Designing a nanobody against cell division protein ZapE

A surface that mixes hydrophobic side chains with arginines poses a chemical problem: a binder has to cover nonpolar groups without cutting charges off from water or polar partners. Such a surface, built mostly of strands, was the site on this target, the cell division protein ZapE from Pseudomonadota.

Target sequence, possibly a single domain: MGNAGRWRWCDLPVPRAVGGIARLSFDELCVAARGAADYLALAQHFHTLFIDNIPRLRTDKRNEAVRFVTLIDALYEHKVKLVASADGEPDALYPAGDGAFEFERTVSRLMEMRAQHYLALPHLGRSD

Starting nanobody: EVQLVESGGGLVQAGGSLRLSCVASGIIIGYVVIAWYRQPPGNERDWVATIYSDSIRYADSVKGRFTVSRDNAKNTLYLQMNSLEPEDTATYYCWDFTEDIWGQGTLVTVSS

Predicted starting complex, target first:
Amino acid sequence: MGNAGRWRWCDLPVPRAVGGIARLSFDELCVAARGAADYLALAQHFHTLFIDNIPRLRTDKRNEAVRFVTLIDALYEHKVKLVASADGEPDALYPAGDGAFEFERTVSRLMEMRAQHYLALPHLGRSD
Amino acid sequence: EVQLVESGGGLVQAGGSLRLSCVASGIIIGYVVIAWYRQPPGNERDWVATIYSDSIRYADSVKGRFTVSRDNAKNTLYLQMNSLEPEDTATYYCWDFTEDIWGQGTLVTVSS
């Protein structure tokens, strides 16, 4: 277990990490009961985050969608680089349901996070 | 199948230099997170350095002495080790963080 143990104080285990890079699944981040403090801790500590298996969220998955929005906000604010595997493009991930209109801002942020100008920004968090 | 093969280890006097290689197959080395670790005799594996794209990080114990570089045409990662000390004696491994695959290691012995 690389550097995951340094973040035990926020109760979010990070199962794989090295050199300021972490890898977690959508389930670990957004299906589990996590809050903004967990996402801020991730965004402050890691300059790059791998997120595996982001699903297309059905209309009954509002809580997961809200957590994902909160996560992406934290990553974006700290200029964290995102590497993701997902079941679709950002605009297909939560296209309908409560909060889907508000999710469009997260789609815009995800699209910007793929752009070269974003990838060139320095991380705004703790140094590793 | 992902494979990583380290080479370049050997016996070197303190103050000397050595360059290790990690040749990858089954992945494109420039697209993955690769780390160097070392395992001193009788001890746990210690992180040495990580490279991902243009980002390189080093353990404090090796900063200024060790340099990571990559040759994409040869699909090879290098660890240039300078100013070697006896404490650097270890088996050195490269690790694919993305696939969780380790190489078999190459032994470096630094004599005083």
């Amino acid at each position: 277990m690389g550097n995951a143990g340094r973040w035990r104080w926020c109760d979010l285990p990070v199962p794989r990490a090295v050199g300021g890079i972490a890898r977690l699944s959508f389930d670990e981040l957004c299906v589990a009961a996590r809050g903004a403090a967990d996402y801020l801790a991730l965004a402050q500590h890691f300059h790059t985050l791998f997120i595996d298996n982001i699903p297309r969220l059905r209309t009954d998955k509002r809580n997961e969608a809200v957590r994902f929005v909160t996560l992406i906000d934290a990553l974006y604010e700290h200029k964290v680089k995102l590497v993701a595997s997902a079941d679709g493009e950002p605009d297909a991930l939560y296209p309908a349901g409560d909060g889907a209109f508000e999710f469009e801002r997260t789609v815009s942020r995800l699209m910007e996070m793929r752009a070269q100008h974003y990838l060139a920004l320095p991380h705004l968090g703790r140094s590793d | 199948e992902v494979q990583l093969v380290e080479s370049g280890g050997g016996l070197v006097q303190a103050g000397g230099s050595l360059r290790l290689s990690c040749v990858a197959s089954g992945i494109i080395i420039g697209y993955v997170v690769i780390a160097w670790y070392r395992q001193p005799p009788g001890n746990e594996r210690d992180w040495v350095a990580t490279i991902y794209s243009d980002s390189i990080r080093y353990a404090d114990s090796v900063k200024g002495r060790f340099t990571v570089s990559r040759d994409n045409a040869k699909n090879t990662l290098y660890l240039q080790m300078n100013s070697l000390e006896p404490e650097d004696t270890a088996t050195y491994y490269c690790w694919d963080f993305t696939e969780d695959i380790w190489g078999q290691g190459t032994l470096v012995t630094v004599s005083s």

Every structure and verdict on binding here was computed rather than measured. Numbering runs sequentially along each chain and follows no antibody scheme.

Initially, binder Val33 and Tyr52 lay against target Ile21 and Phe50, while binder Tyr37, Trp47 and Thr50 met target Val18. The binder's CDR3 loop reached target Arg16, Arg23 and several residues between them. Each variant was made from, and compared with, the best design so far, called the reference.

1. Our model estimated that phenylalanine in place of Thr98 boosted binding. This CDR3 threonine had made backbone hydrogen bonds with target Arg16 and Arg23, whereas the ring rested against target Arg23 and Phe50. The added nonpolar contact probably outweighed the lost bonds, and the variant became the reference.

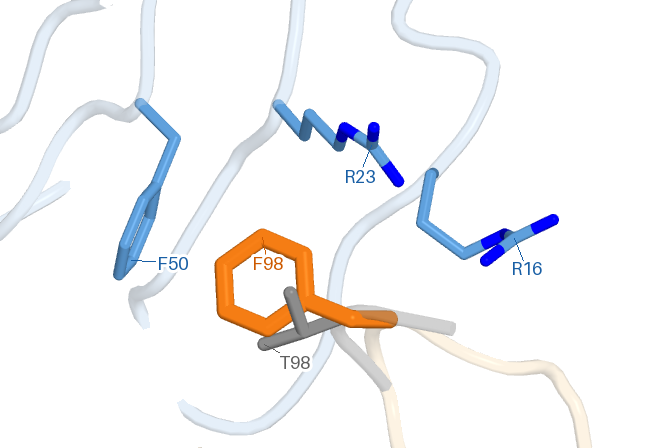
Phenylalanine (orange) in place of binder Thr98 (gray), with target Arg16, Arg23 and Phe50 in blue. Each close-up shows one of several predicted models, with close polar atoms joined by dashes; the text counts only contacts that most of the models share.

2. Once isoleucine stood in place of Trp95, the binder was predicted to bind more tightly. The CDR3 tryptophan had touched target Arg16 and Val18; isoleucine made no lasting contact. Binder Phe98 gained target Arg16 and Ile21, while binder Phe97 lost target Ile21, Ala22 and its backbone hydrogen bond to Arg16. Removing bulk may have let the loop settle around Phe98. This substitution was also carried forward.

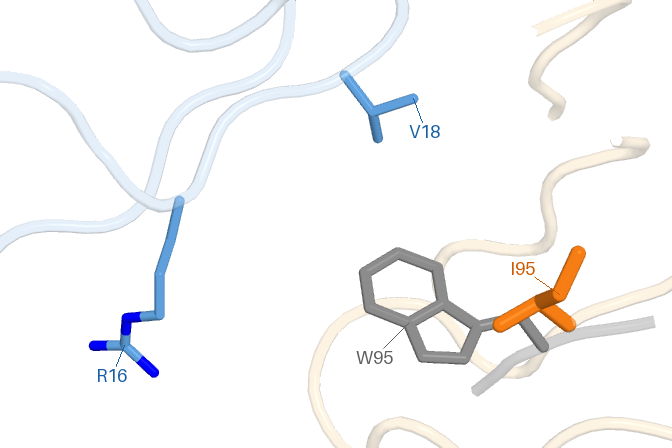
Isoleucine in place of binder Trp95, with target Arg16 and Val18.

3. With tyrosine in place of Phe98, predicted engagement of the target waned sharply. Phenylalanine had sat among target Arg16, Ile21, Arg23 and Phe50, but the variant could not be placed reliably. Tyrosine adds only a hydroxyl, which suggests that this niche lacked either room or a suitable partner for it.

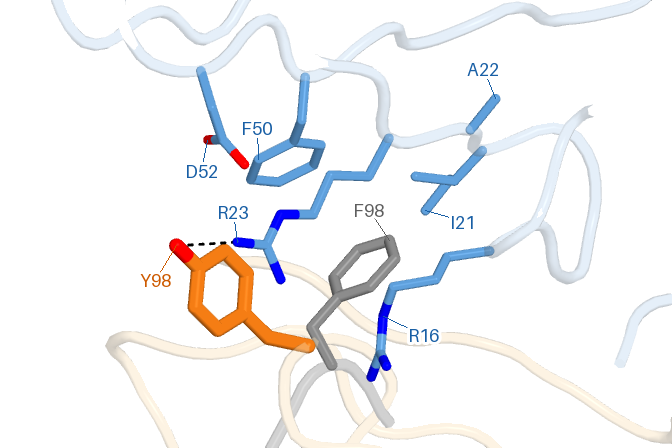
Tyrosine in place of binder Phe98, with target residues including Arg16, Ile21, Arg23 and Phe50.

4. With phenylalanine in place of Tyr52, the modelled binder held the target about as firmly. Either ring at this CDR2 position contacted target Ile21, Thr48, Phe50 and Val83, so the hydroxyl appeared dispensable. The reference kept tyrosine.

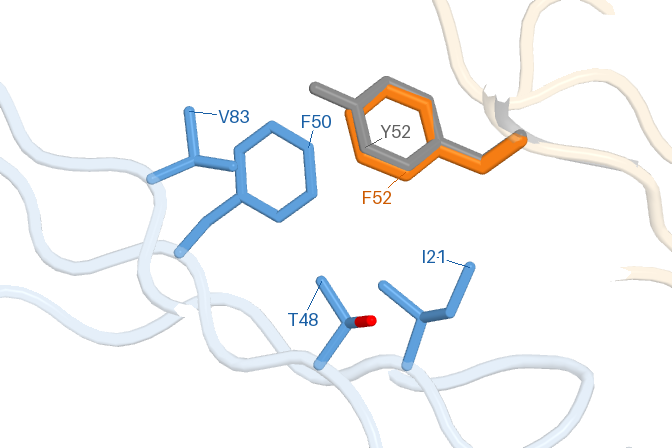
Phenylalanine in place of binder Tyr52, with target Ile21, Thr48, Phe50 and Val83.

5. Our model estimated that threonine in place of Phe98, together with asparagine in place of Glu99, greatly diminished binding. No dependable complex emerged. Within CDR3, Glu99 had made no persistent target contact, so losing the well-surrounded ring was the likelier cause, although the two effects were not separated.

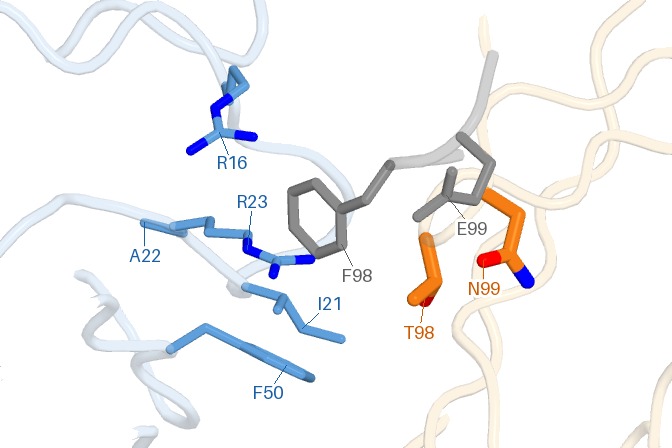
Threonine and asparagine in place of binder Phe98 and Glu99, overlaid on the reference pose, with target Arg16, Ile21, Arg23 and Phe50.

6. Once tyrosine stood in place of Arg57, the binder was predicted to bind more loosely. The CDR2 arginine had reached target Gly19 and His47, both in loops. Tyrosine retained only His47, and binder Tyr52 lost target Ile21. A rigid ring perhaps spanned these loops less well than a long, flexible side chain.

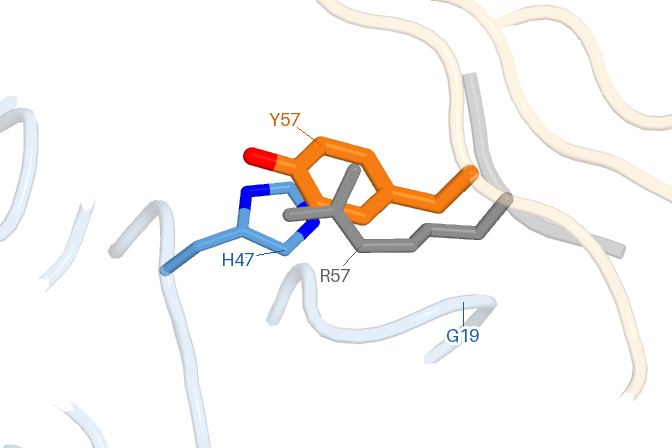
Tyrosine in place of binder Arg57, with target Gly19 and His47.

7. With methionine in place of Phe97, computed engagement fell steeply. The CDR3 ring had covered target Ala17 and Val18, and without it the binder's position became uncertain. Since methionine is also hydrophobic, the flat, rigid shape of phenylalanine probably mattered.

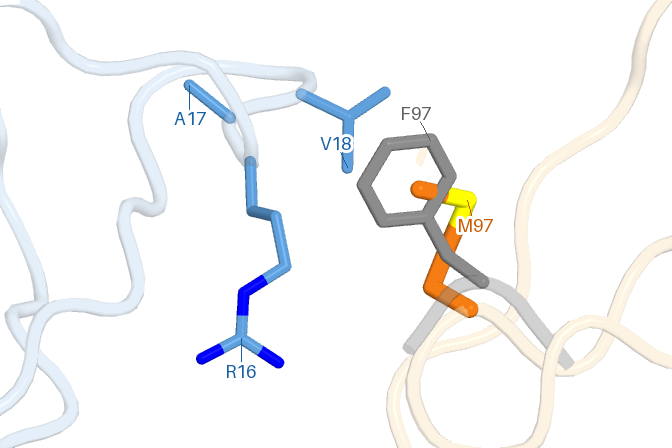
Methionine in place of binder Phe97, overlaid on the reference pose, with target Arg16, Ala17 and Val18.

8. With glutamine in place of Val33 and lysine in place of Ser55, the binder was expected to hold the target far less firmly. Valine in CDR1 had met target Ile21 and Phe50, while serine in CDR2 had only grazed target His47. The variant found no credible binding arrangement. A longer, polar side chain facing hydrophobic residues was a plausible cause, but the lysine could have contributed.

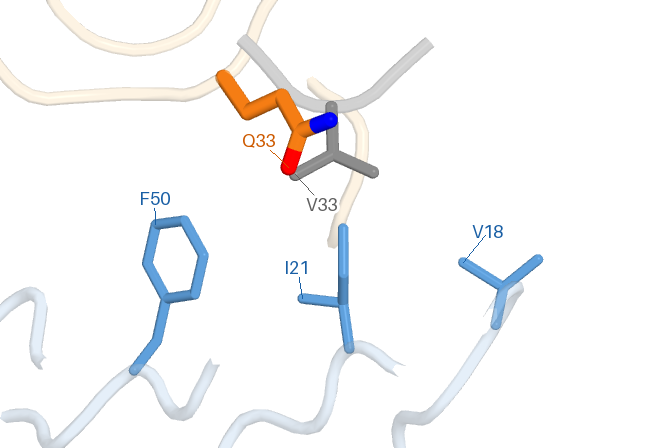
Glutamine in place of binder Val33, with target Val18, Ile21 and Phe50.

9. Our model estimated that aspartate in place of Phe97 severely diminished binding, and it could not position this variant with confidence. Aspartate offered a small, charged group where the ring had covered target Ala17 and Val18. These nonpolar side chains would do little to repay a carboxylate for shedding its water.

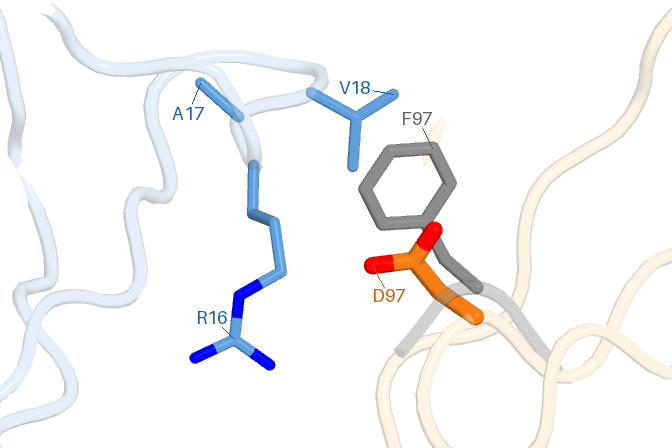
Aspartate in place of binder Phe97, overlaid on the reference pose, with target Arg16, Ala17 and Val18.

10. Once leucine stood in place of Tyr52, the modelled binder bound more loosely. Leucine kept target Ile21 and Phe50 but no longer reached Thr48 or Val83. Because phenylalanine had preserved those contacts, the breadth of an aromatic ring seemed to be the useful feature.

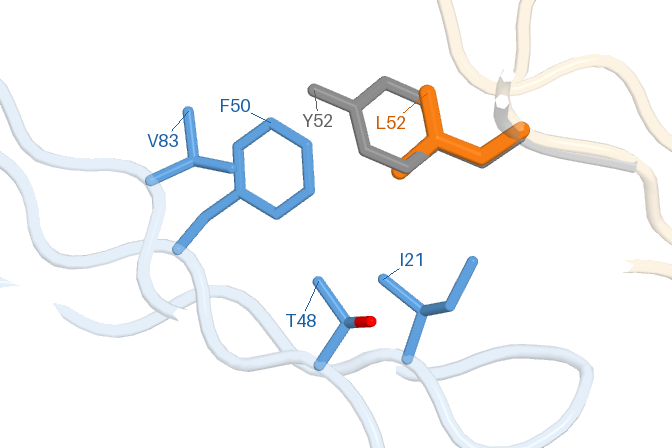
Leucine in place of binder Tyr52, with target Ile21, Thr48, Phe50 and Val83.

11. With threonine in place of Val33, predicted engagement waned drastically, leaving no trustworthy complex. Threonine has nearly the shape of valine but exchanges a methyl for a hydroxyl. Polarity beside target Ile21 and Phe50 was therefore the likely problem, consistent with the earlier variant bearing glutamine here.

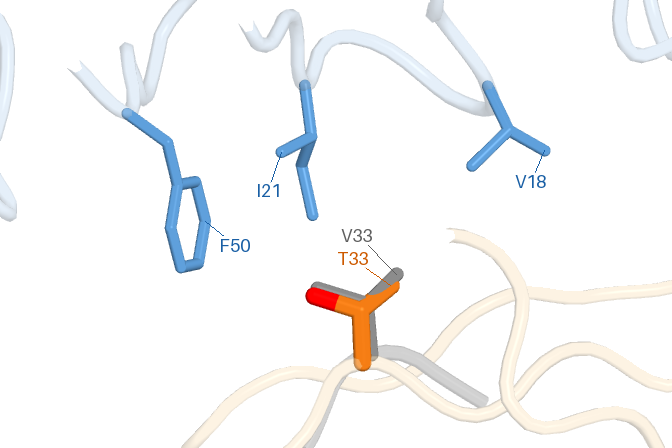
Threonine in place of binder Val33, with target Val18, Ile21 and Phe50.

12. With isoleucine in place of Ala35, the binder was predicted to hold the target much less firmly. This CDR1 alanine had only brushed target Val18, and the variant had no well-defined placement. The larger, branched side chain may have crowded the interface or the binder's own neighbouring residues.

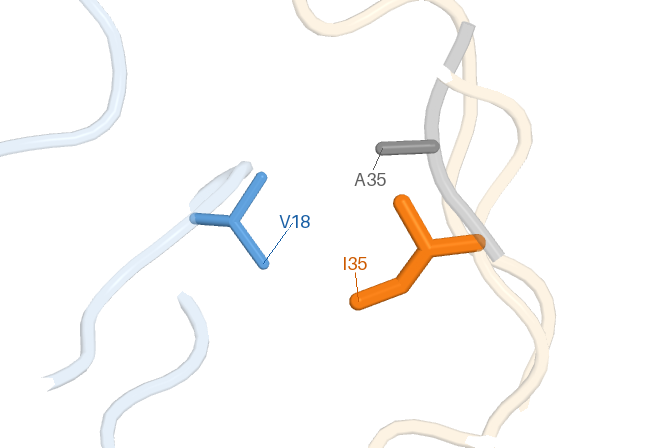
Isoleucine in place of binder Ala35, with target Val18.

13. Our model estimated that alanine in place of Thr50, with asparagine in place of Ser55, left binding essentially unchanged. In CDR2, alanine exchanged threonine's glancing contacts with target Val18, Gly19 and Ile21 for a fuller one with Val18, and asparagine met target His47 more fully than serine had. Binder Tyr52, however, lost target Ile21. Gains and losses may have cancelled, and the reference stood.

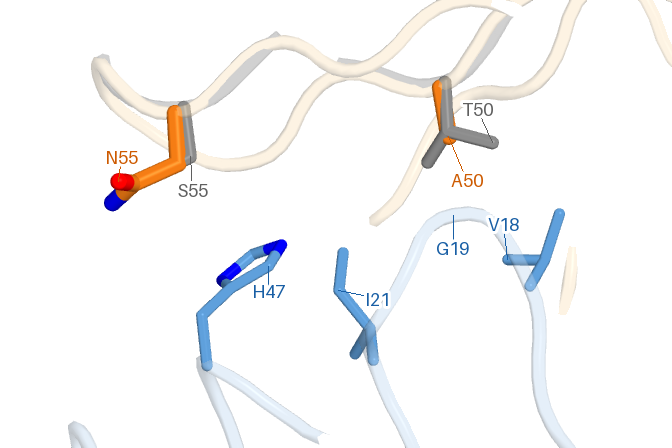
Alanine and asparagine in place of binder Thr50 and Ser55, with target Val18, Gly19, Ile21 and His47.

14. Once aspartate stood in place of Phe98, the binder was expected to bind far more loosely. Target Arg16 and Arg23 might seem to invite an acid, yet no convincing complex formed. As with tyrosine and threonine, a more polar residue apparently could not reproduce the fit of phenylalanine against target Ile21 and Phe50.

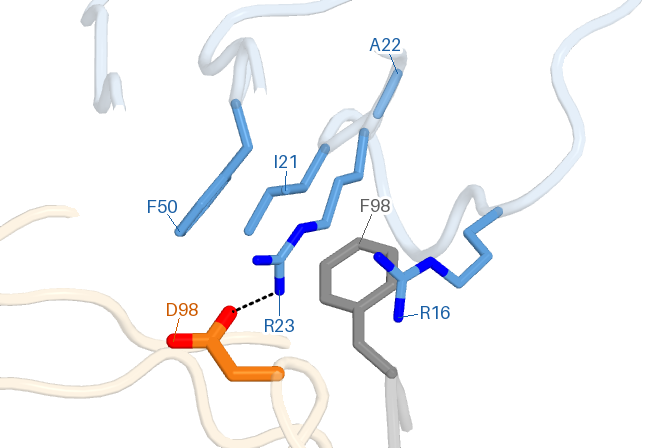
Aspartate in place of binder Phe98, with target Arg16, Ile21, Ala22, Arg23 and Phe50.

15. With methionine in place of Arg57 and tyrosine in place of Phe98, computed engagement dropped sharply. The binding geometry was unresolved, so it was unclear whether methionine could keep arginine's contacts with target Gly19 and His47. The tyrosine alone had already caused a large decline, and methionine did not rescue it.

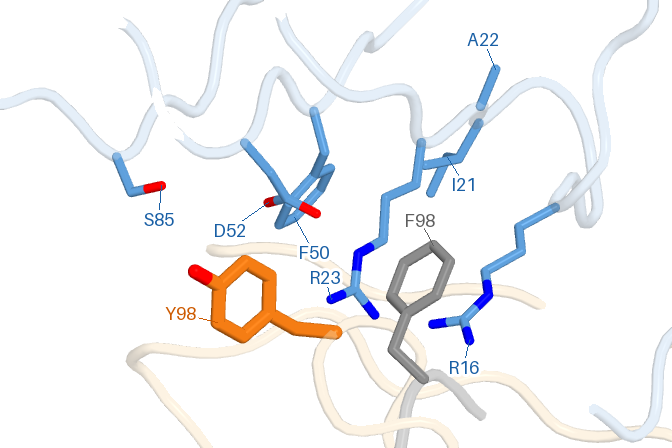
Tyrosine in place of binder Phe98, with target residues including Ile21, Arg23, Phe50, Asp52 and Ser85.

16. With aspartate in place of Tyr31 and arginine in place of Ser53, the modelled binder held the target more firmly. Neither position, in CDR1 and CDR2 respectively, touched the target consistently before or after, so the contacts did not explain the gain. Neither substitution could be credited alone, and both entered the reference.

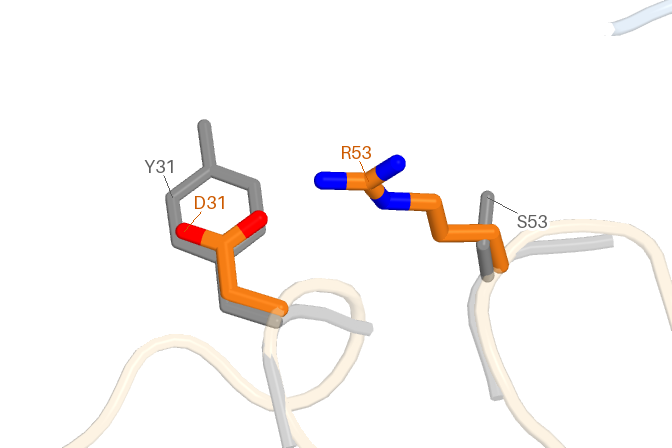
Aspartate and arginine in place of binder Tyr31 and Ser53.

17. Our model estimated that threonine in place of Val32 greatly diminished binding. Neither side chain at this CDR1 position made sustained target contact, yet the binder shifted: its Phe98 lost target Arg16 and Ile21, while its Phe97 gained Arg16. Valine may have supported the binding loops from within the nanobody.

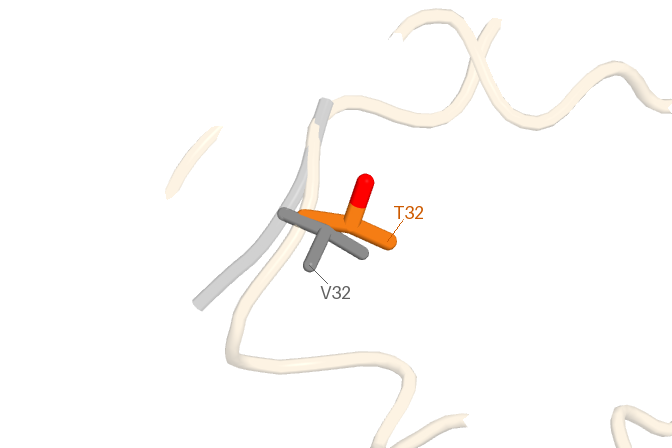
Threonine in place of binder Val32.

The best design overall was variant 16, with aspartate in place of Tyr31, arginine in place of Ser53, isoleucine in place of Trp95 and phenylalanine in place of Thr98. Its predicted binding was far better than that of the starting nanobody, and its interface was modelled with confidence.

Final sequence: EVQLVESGGGLVQAGGSLRLSCVASGIIIGDVVIAWYRQPPGNERDWVATIYRDSIRYADSVKGRFTVSRDNAKNTLYLQMNSLEPEDTATYYCIDFFEDIWGQGTLVTVSS

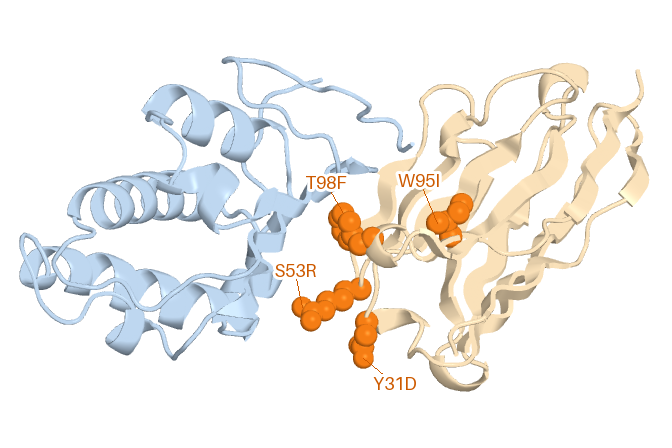
The final complex, with the target pale blue, the binder pale orange and side chains that differ from the start as orange spheres.

The predictions favored a binder that covered target Val18, Ile21 and Phe50 with closely fitted nonpolar groups. In the binder's CDR3, that meant phenylalanine at both 97 and 98. Elsewhere it meant a small hydrophobic valine at 33 and an aromatic ring, tyrosine or phenylalanine, at 52. Binder Trp47, Thr50 and Arg57 completed the interface around target Gly19, with arginine preferred to tyrosine at 57. Away from direct contact, the predictions favored binder Ile95, Val32, and the pair Asp31 and Arg53.

They argued against adding polarity at binder positions 32, 33 and 98, even a single hydroxyl, against giving up the rings at 52 and 97, and against isoleucine's bulk at 35. Despite the target's nearby arginines, they favored phenylalanine decisively over aspartate at both 97 and 98.